# Stepwise changes to a nanobody against archaeal SRP19

The target is archaeal SRP19: MSEDRAIVIYPEYFDFNLNRSQGRKVPVNISVKKPNVEEIFGILKNLGSSVKKSQKSHSSNWHSELGSINLFYEGTKVSLLHKIGKELKIIRKTD

The starting nanobody, numbered sequentially along the chain: QVQLVESGGGVVQPGRSLRLSCAASGSVSSIYFMGWYRQAPGKQRELVASIQVRIGSTNYADSVKGRFTISRDNSKNTMYLQMNSLKPEDTAVYYCYAWVAARTSSGSYTFPFYWGQGTQVTVSS

Here is the predicted structure of the unmutated complex.
Amino acid sequence: MSEDRAIVIYPEYFDFNLNRSQGRKVPVNISVKKPNVEEIFGILKNLGSSVKKSQKSHSSNWHSELGSINLFYEGTKVSLLHKIGKELKIIRKTD
Amino acid sequence: QVQLVESGGGVVQPGRSLRLSCAASGSVSSIYFMGWYRQAPGKQRELVASIQVRIGSTNYADSVKGRFTISRDNSKNTMYLQMNSLKPEDTAVYYCYAWVAARTSSGSYTFPFYWGQGTQVTVSS
């Protein structure tokens, strides 16, 4: 609880059309087509995180207007990214 | 196009219990999270509890862990918040909410929050 870490999340982290050098940070099987900051923000809010949206774009995609999310998180960034990716797959697969 | 109706609020003494209910109607199949926010006078609305409707995982604010329990009855599209060991600090308007993934005609997604009207919970001796 007292050891929260500042984390920045970019939608590119979850884009299955990007390779790792282009910014993807999770395996393809928990990546989605055209991830956006709004669904990631919503997931984080529903998990109880204190989050803020930002206009700052991922450095590998600097001309993008996708934005980012800033939050403090008590766990590791890797564990959070995997949790977000799994929720994204659930949301997108419910159809 | 989700409608939410809360009930179960009231005035109770510290240490007592209340159970809030939230009935959902409309496009309920598009709901992915449901839960409760609360807003005390002069404060911002804060998450109390949420439930992910597909797998049933729950999340709680630290201030209510161990005292509050969120649950859902799938057959009735109704969600409950059991609030035990109530404290004066729990006094607030409690809002049921739903977070929805909706596909537009163009194939894009929107992720709106839908809110109930709120129900007052007052914990006072």

All structures and binding outcomes here are computational predictions, and none has been measured.

Step 1. Q52M and R54N both fall in the binder's CDR2, where Q52 hydrogen-bonds to target E87 and R54 lies against target I90 and T94. The variant scores far below the starting design, which remains the incumbent. No reliable pose emerges. Methionine cannot replace the amide as a hydrogen-bond donor, and asparagine lacks arginine's reach, so either loss could be responsible.

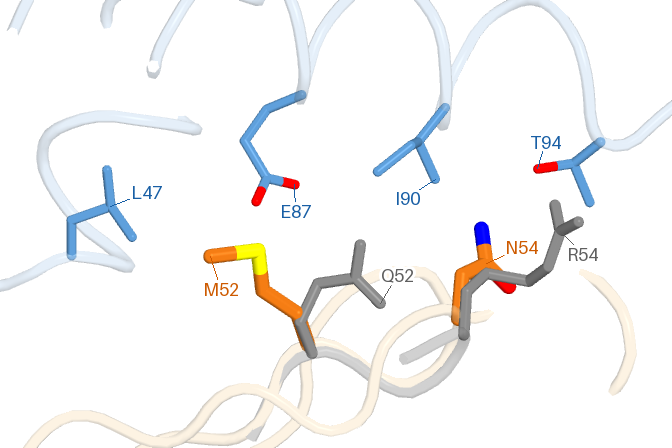
Q52M and R54N overlaid on the earlier pose near target E87, I90 and T94, with old side chains gray, new ones orange and target residues blue. Each close-up shows one of several predicted models, with close polar atoms joined by dashes; the text counts only contacts that most of the models share.

Step 2. F111L and F113K replace two CDR3 rings. F111 rests on target E38 and E39, while F113 only grazes target N46. The pair is predicted to be severely damaging, and the model cannot place the binder with confidence. Leucine offers the glutamate side chains less flat surface, and the lysine may bring positive charge too near target K45.

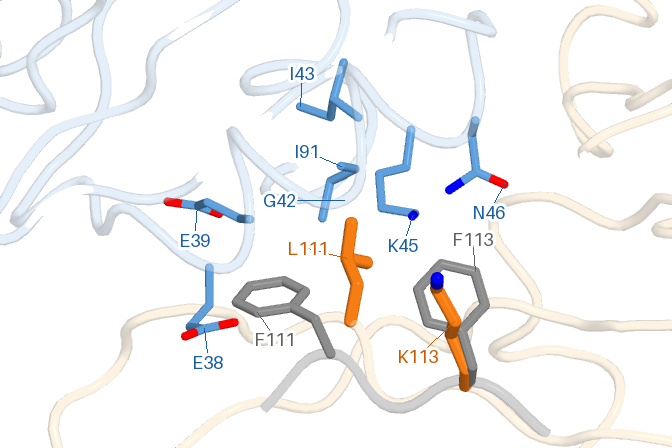
F111L and F113K overlaid on the earlier pose near target E38, E39, K45 and N46.

Step 3. Y97H and F111N alter the CDR3 tyrosine that packs against and hydrogen-bonds to target N46, and the ring over target E38 and E39. Together they are expected to reduce affinity sharply. The pose becomes uncertain, perhaps because histidine cannot reach as far as the tyrosine hydroxyl and asparagine covers much less than a phenyl ring.

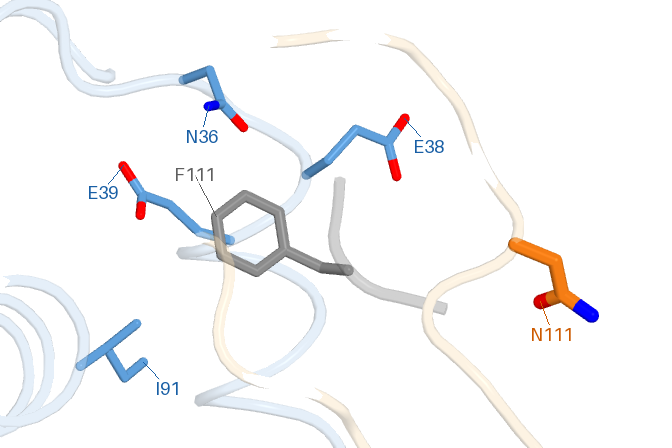
F111N overlaid on the earlier pose beside target N36, E38, E39 and I91.

Step 4. W99D and F111Y act on the same loop. Binder W99 spans target E39, G42, I43, N46 and I91, with F111 alongside on E38 and E39. This design scores far below the incumbent and has no dependable pose. The aspartate is the likelier culprit on chemical grounds, since it puts a small, negative group into a partly hydrophobic site beside E39.

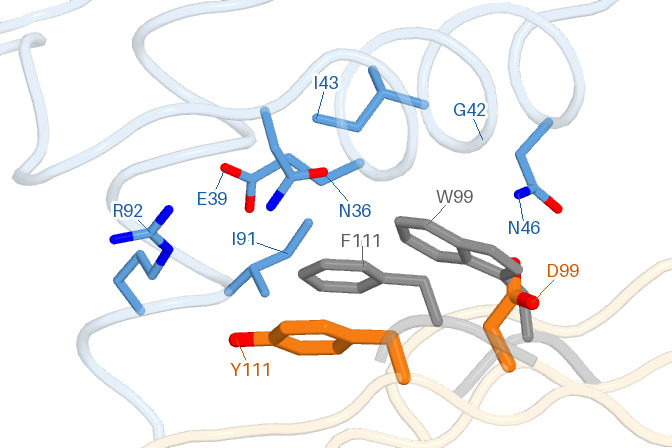
W99D and F111Y overlaid on the earlier pose near target E39, G42, I43, N46 and I91.

Step 5. S29T adds a methyl group to a CDR1 residue with no consistent target contact, and Y97F removes the hydroxyl from the binder tyrosine bonded to target N46. The predicted damage is large, and no convincing complex forms. Because S29 is off the interface, I suspect the lost hydrogen bond, although an effect of threonine on CDR1 shape cannot be excluded.

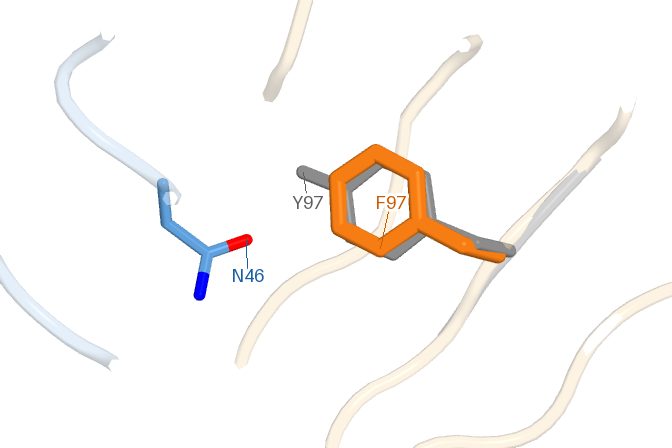
Y97F overlaid on the earlier pose next to target N46.

Step 6. N59R lengthens a CDR2 residue that touches target L47, and F111T swaps the ring on target E38 and E39 for a short, branched side chain. Affinity is expected to fall steeply, with no trustworthy pose to inspect. Every non-aromatic residue tried at 111 so far belongs to a poor design, though a charge beside the target leucine may also be unwelcome.

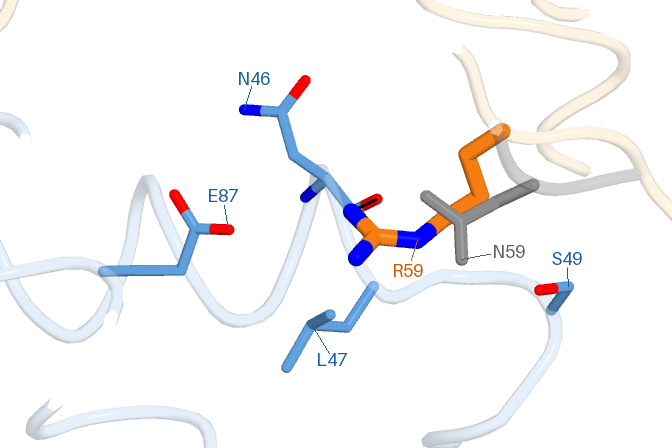
N59R near target N46, L47, S49 and E87.

Step 7. F33T shrinks the CDR1 residue that packs on target N46, while N59W enlarges the one against target L47. The combination scores far below the incumbent. Without a settled pose, lost packing at 33 cannot be separated from the effect of added bulk at 59.

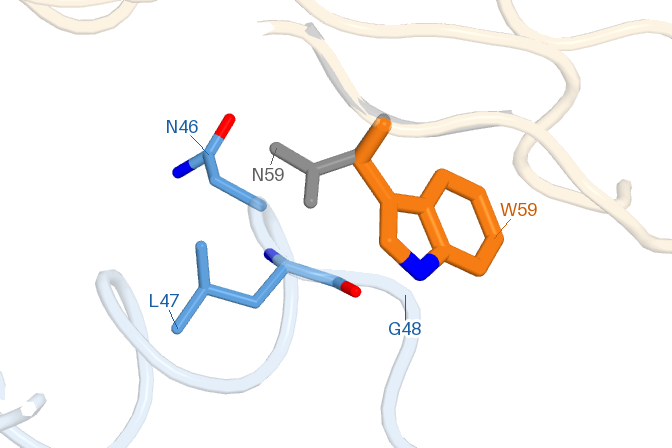
N59W overlaid on the earlier pose beside target N46, L47 and G48.

Step 8. S30R and Y109R introduce two arginines. S30 in CDR1 has no regular partner, while Y109 in CDR3 lies on target R92 and hydrogen-bonds to target D95. The pair is predicted to be advantageous and becomes the incumbent. Binder R109 still packs on R92 and now forms a salt bridge with D95, which may outweigh the repulsion between the neighboring arginines. R30 finds no steady contact in this model, so its share is unclear.

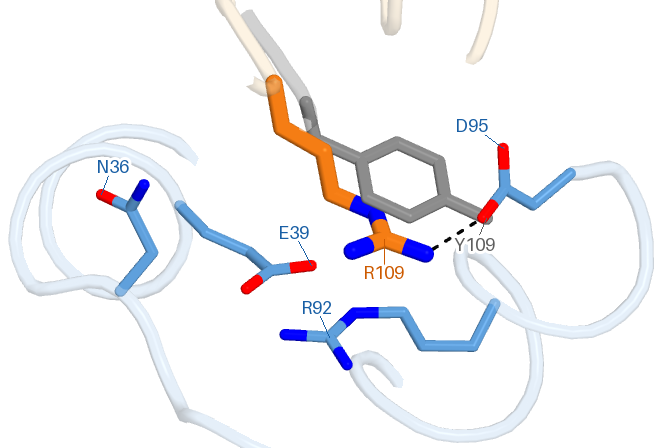
Y109R among target N36, E39, R92 and D95.

Step 9. Q52F replaces the binder's hydrogen-bond donor to target E87, and W99F trims the ring system lying between target I43 and I91. These changes are expected to reduce affinity greatly, and the binder has no well-defined placement. Aromatic character at 99 may be insufficient without the indole's breadth, but the loss of the Q52 amide is an equally plausible cause.

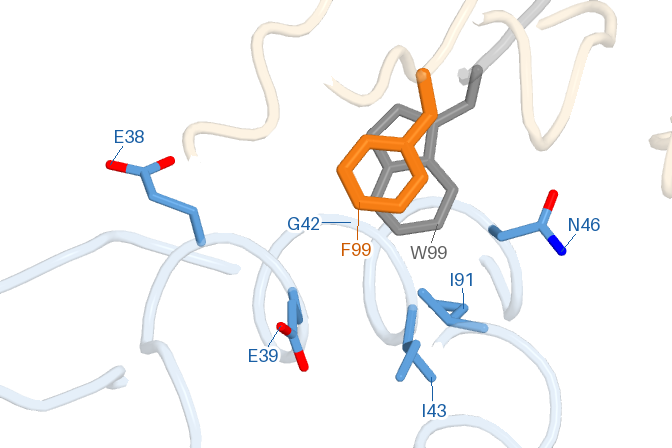
W99F against target E39, G42, I43, N46 and I91.

Step 10. Y32F and R54P change CDR1 and CDR2. In the incumbent, Y32 packs on target I90 and I91 and hydrogen-bonds to both the side chain and backbone of E87, while R54 covers I90 and T94. The variant scores far lower. Binder F32 packs on I91 and T94 without the bonds to E87, and P54 loses steady contact. A new bond from binder N59 to the backbone of target L47 does not compensate. Proline probably costs packing and may also distort the loop.

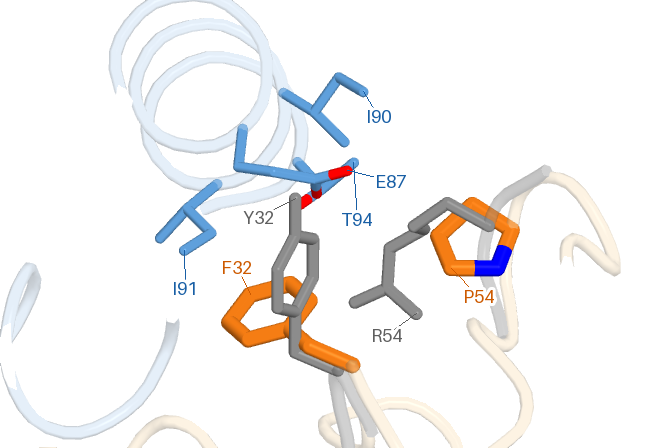
Y32F and R54P near target E87, I90, I91 and T94.

Step 11. F33T is now paired with A101N, at a CDR3 position that only brushes target I91; F33 sits on target N46. The result is predicted to be strongly damaging. Binder T33 still touches N46, N101 hydrogen-bonds to D95, and binder L47 and F113 pick up target L47 and G42, respectively. However, binder R54 leaves I90 and R109 leaves R92. The interface seems to shift, and the new contacts may be poor substitutes for the old packing.

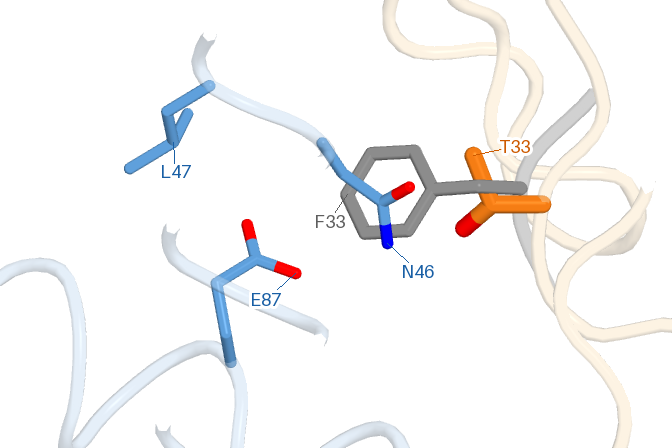
F33T beside target N46, L47 and E87.

Step 12. Q52F and R109P remove the binder's amide bonded to target E87 and its arginine that lies on R92 and pairs with D95. The design scores far below the incumbent and yields no credible pose. Polar partners for both acidic residues disappear, and proline restricts the CDR3 backbone, any of which could explain the drop.

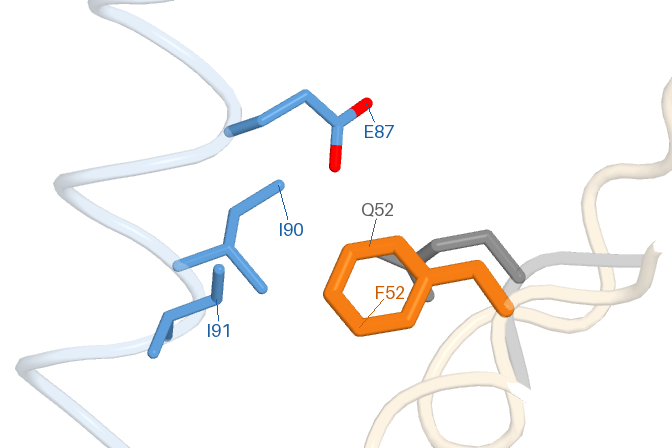
Q52F near target E87, I90 and I91.

Step 13. N59A shortens the binder residue on target L47, and F113I replaces a ring that in this incumbent packs on target K45. The changes are expected to reduce affinity. A59 keeps its contact, but I113 scarcely reaches K45. Although binder S50 gains packing on N46, W99 loses it on I43 and N46, which suggests that the smaller residues leave the tryptophan less well seated.

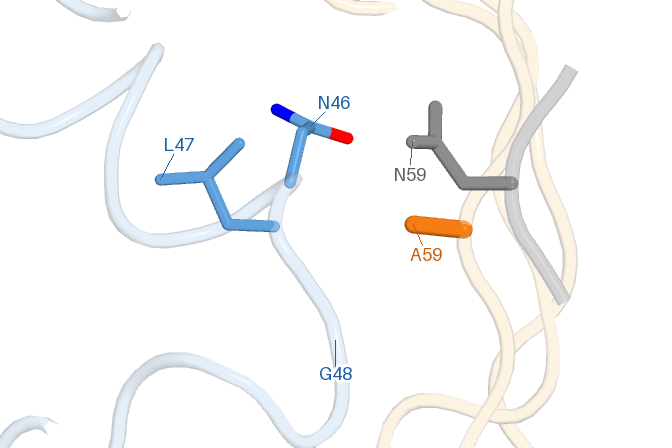
N59A beside target N46, L47 and G48.

Step 14. Y32V and F33L make adjacent CDR1 aromatics aliphatic. Y32 engages target E87, I90 and I91, and F33 covers target N46. A large loss of affinity is predicted, and the pose is unresolved. Valine may be too short to reach the target helix, while leucine gives up the flat face presented to N46.

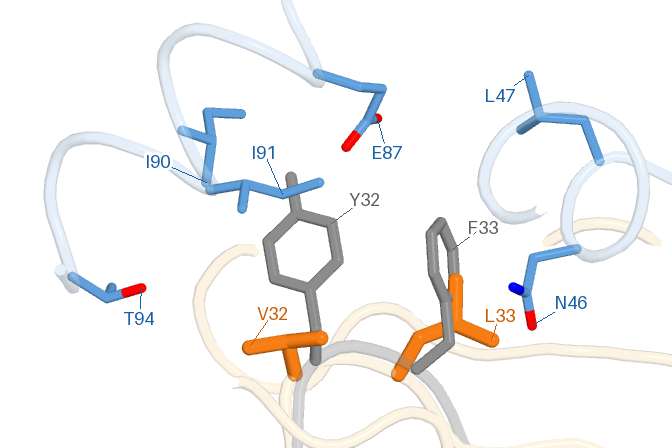
Y32V and F33L overlaid on the earlier pose near target N46, E87, I90 and I91.

Step 15. F33L is combined with R54H, changing the binder's contacts with target N46 and with I90 and T94. This pair scores far below the incumbent, again without a secure pose. F33L is common to this step and the previous one, which casts suspicion on it, but histidine also lacks the long aliphatic stem that R54 can lay against I90.

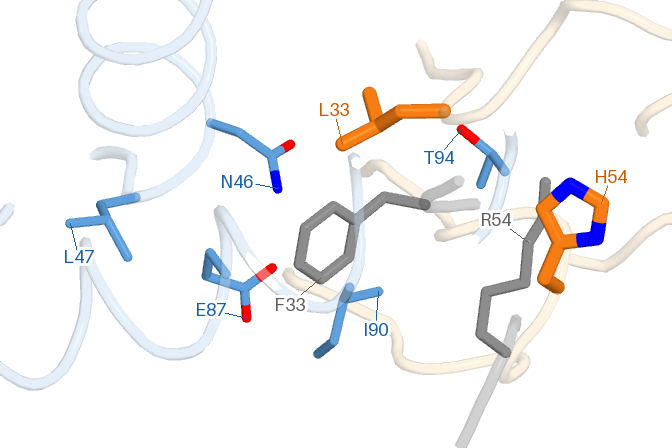
F33L and R54H near target N46, L47, I90 and T94.

Step 16. N59W and F111Y enlarge the binder residues on target L47 and on target E38 and E39. Together they are expected to enhance affinity, and both enter the incumbent. W59 packs on target L47 and G48 and hydrogen-bonds to the L47 backbone, while binder F33 also reaches that leucine. Y111 keeps the ring's packing and adds a hydrogen bond to E39. Both changes appeared in poor designs, in steps 7 and 4, so their partners there, F33T and W99D, now look more responsible.

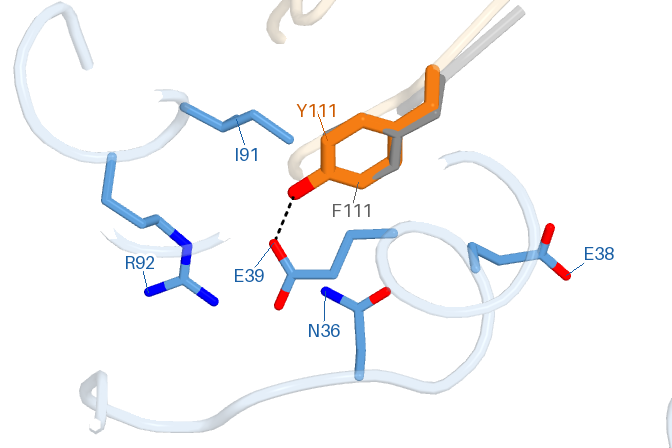
F111Y among target N36, E38, E39, I91 and R92.

Step 17. Y32H and Y111F change two binder tyrosines. Y32 now packs on target I91 and T94 and hydrogen-bonds to T94 and the I91 backbone; Y111 packs on E38 and E39 and bonds to E39. The pair is predicted to be tolerated, scoring about level with the incumbent, which stays. H32 retains the packing and the T94 bond, and F111 retains only its packing. Unless the effects cancel, neither hydroxyl is essential, hinting that W59 supplied much of the previous gain.

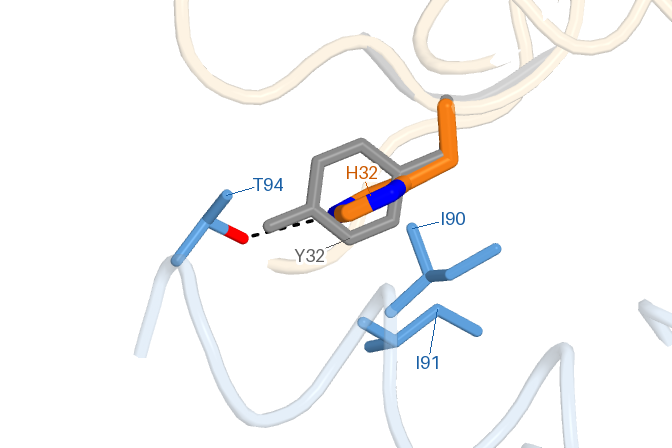
Y32H against target I90, I91 and T94.

Step 18. Y32L replaces the binder tyrosine on target I91 and T94, and F113E puts a charge where the ring now makes only glancing contact with target N46. The variant scores above the incumbent and takes its place. L32 keeps the packing without the hydrogen bonds, and E113 forms a salt bridge with target K45. Binder L47, R54 and A101 gain packing on N46, K93 and T94, respectively, while Q52 loses packing on E87 and R109 its bridge to D95. Charge pairing at K45 is an attractive explanation, though leucine's fit may contribute too.

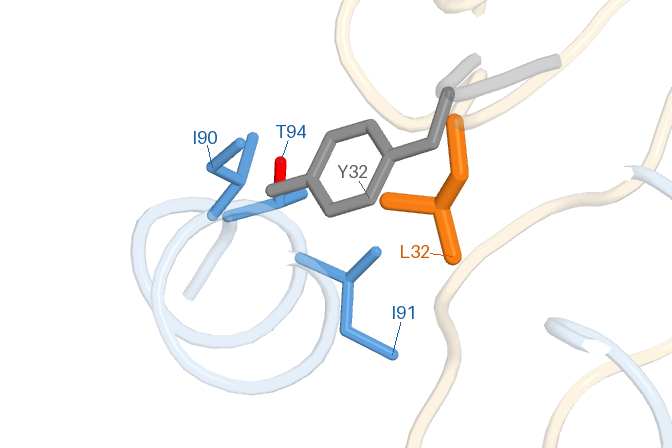
Y32L against target I90, I91 and T94.

Step 19. L32Q and F33T put polar residues where the binder's CDR1 packs on target I91 and T94 and on target N46 and L47. They are predicted to be damaging, and the incumbent stands. Q32 touches I91 and hydrogen-bonds to T94, but T33 reaches only N46. Binder R109 regains its bridge to D95 and R54 moves from K93 to T94, while W99 loses N46 and A101 loses T94. The added polar contacts apparently do not repay the lost packing.

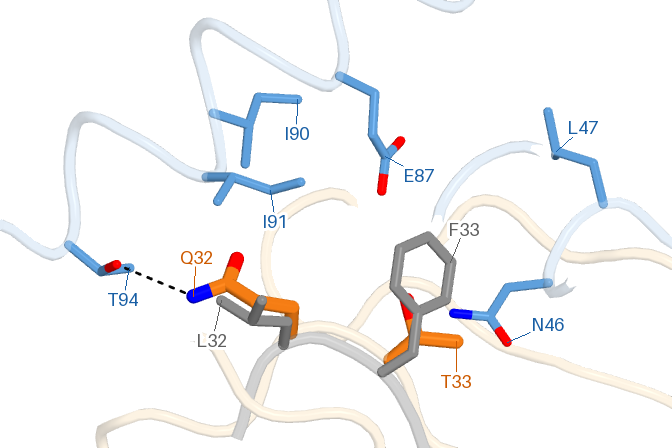
L32Q and F33T near target N46, L47, I91 and T94.

The best design is that of step 18, carrying S30R, Y32L, N59W, Y109R, F111Y and F113E. It scores far above the start and has a confidently predicted interface. Its sequence is: QVQLVESGGGVVQPGRSLRLSCAASGSVSRILFMGWYRQAPGKQRELVASIQVRIGSTWYADSVKGRFTISRDNSKNTMYLQMNSLKPEDTAVYYCYAWVAARTSSGSRTYPEYWGQGTQVTVSS

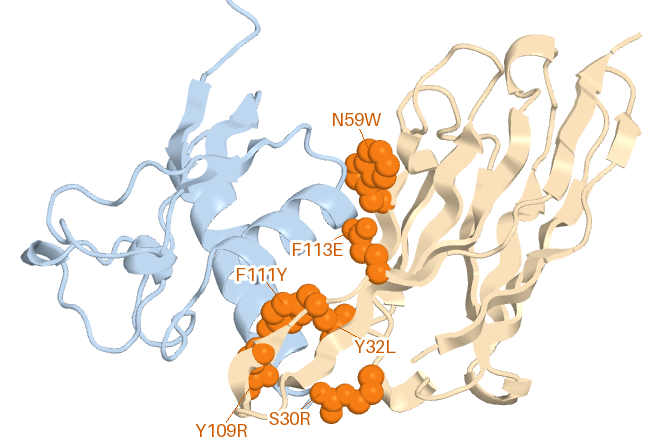
The final complex, with the target pale blue, the binder pale orange and side chains that differ from the start as orange spheres.

The predictions favor an aromatic core against the target helix that carries N46. Binder W99 spans E39, G42, I43 and N46 and reaches across to I91, Y97 hydrogen-bonds to N46, and F33 covers N46 and L47. Every design altering one of these scores lower, although each carries a second change. Beside them, the models prefer tryptophan at 59, over target L47 and G48, and tyrosine or phenylalanine at 111, over E38 and E39.

Along the other helix, the predictions favor keeping binder Q52 as a donor to target E87 and the long R54 against I90. Position 32 seems mainly to need enough bulk to cover I91 and T94, which leucine, tyrosine and histidine can all supply.

At the rim, the favored design matches charges. Binder E113 pairs with target K45, and basic residues gather near the target's C-terminus, where R103 bridges to D95, R30 bonds to its backbone and R109 lies on R92. The predictions argue against shrinking the core aromatics, putting an acid at 99 or a lysine at 113, placing proline at 54 or 109, and trading broad packing for an extra hydrogen bond.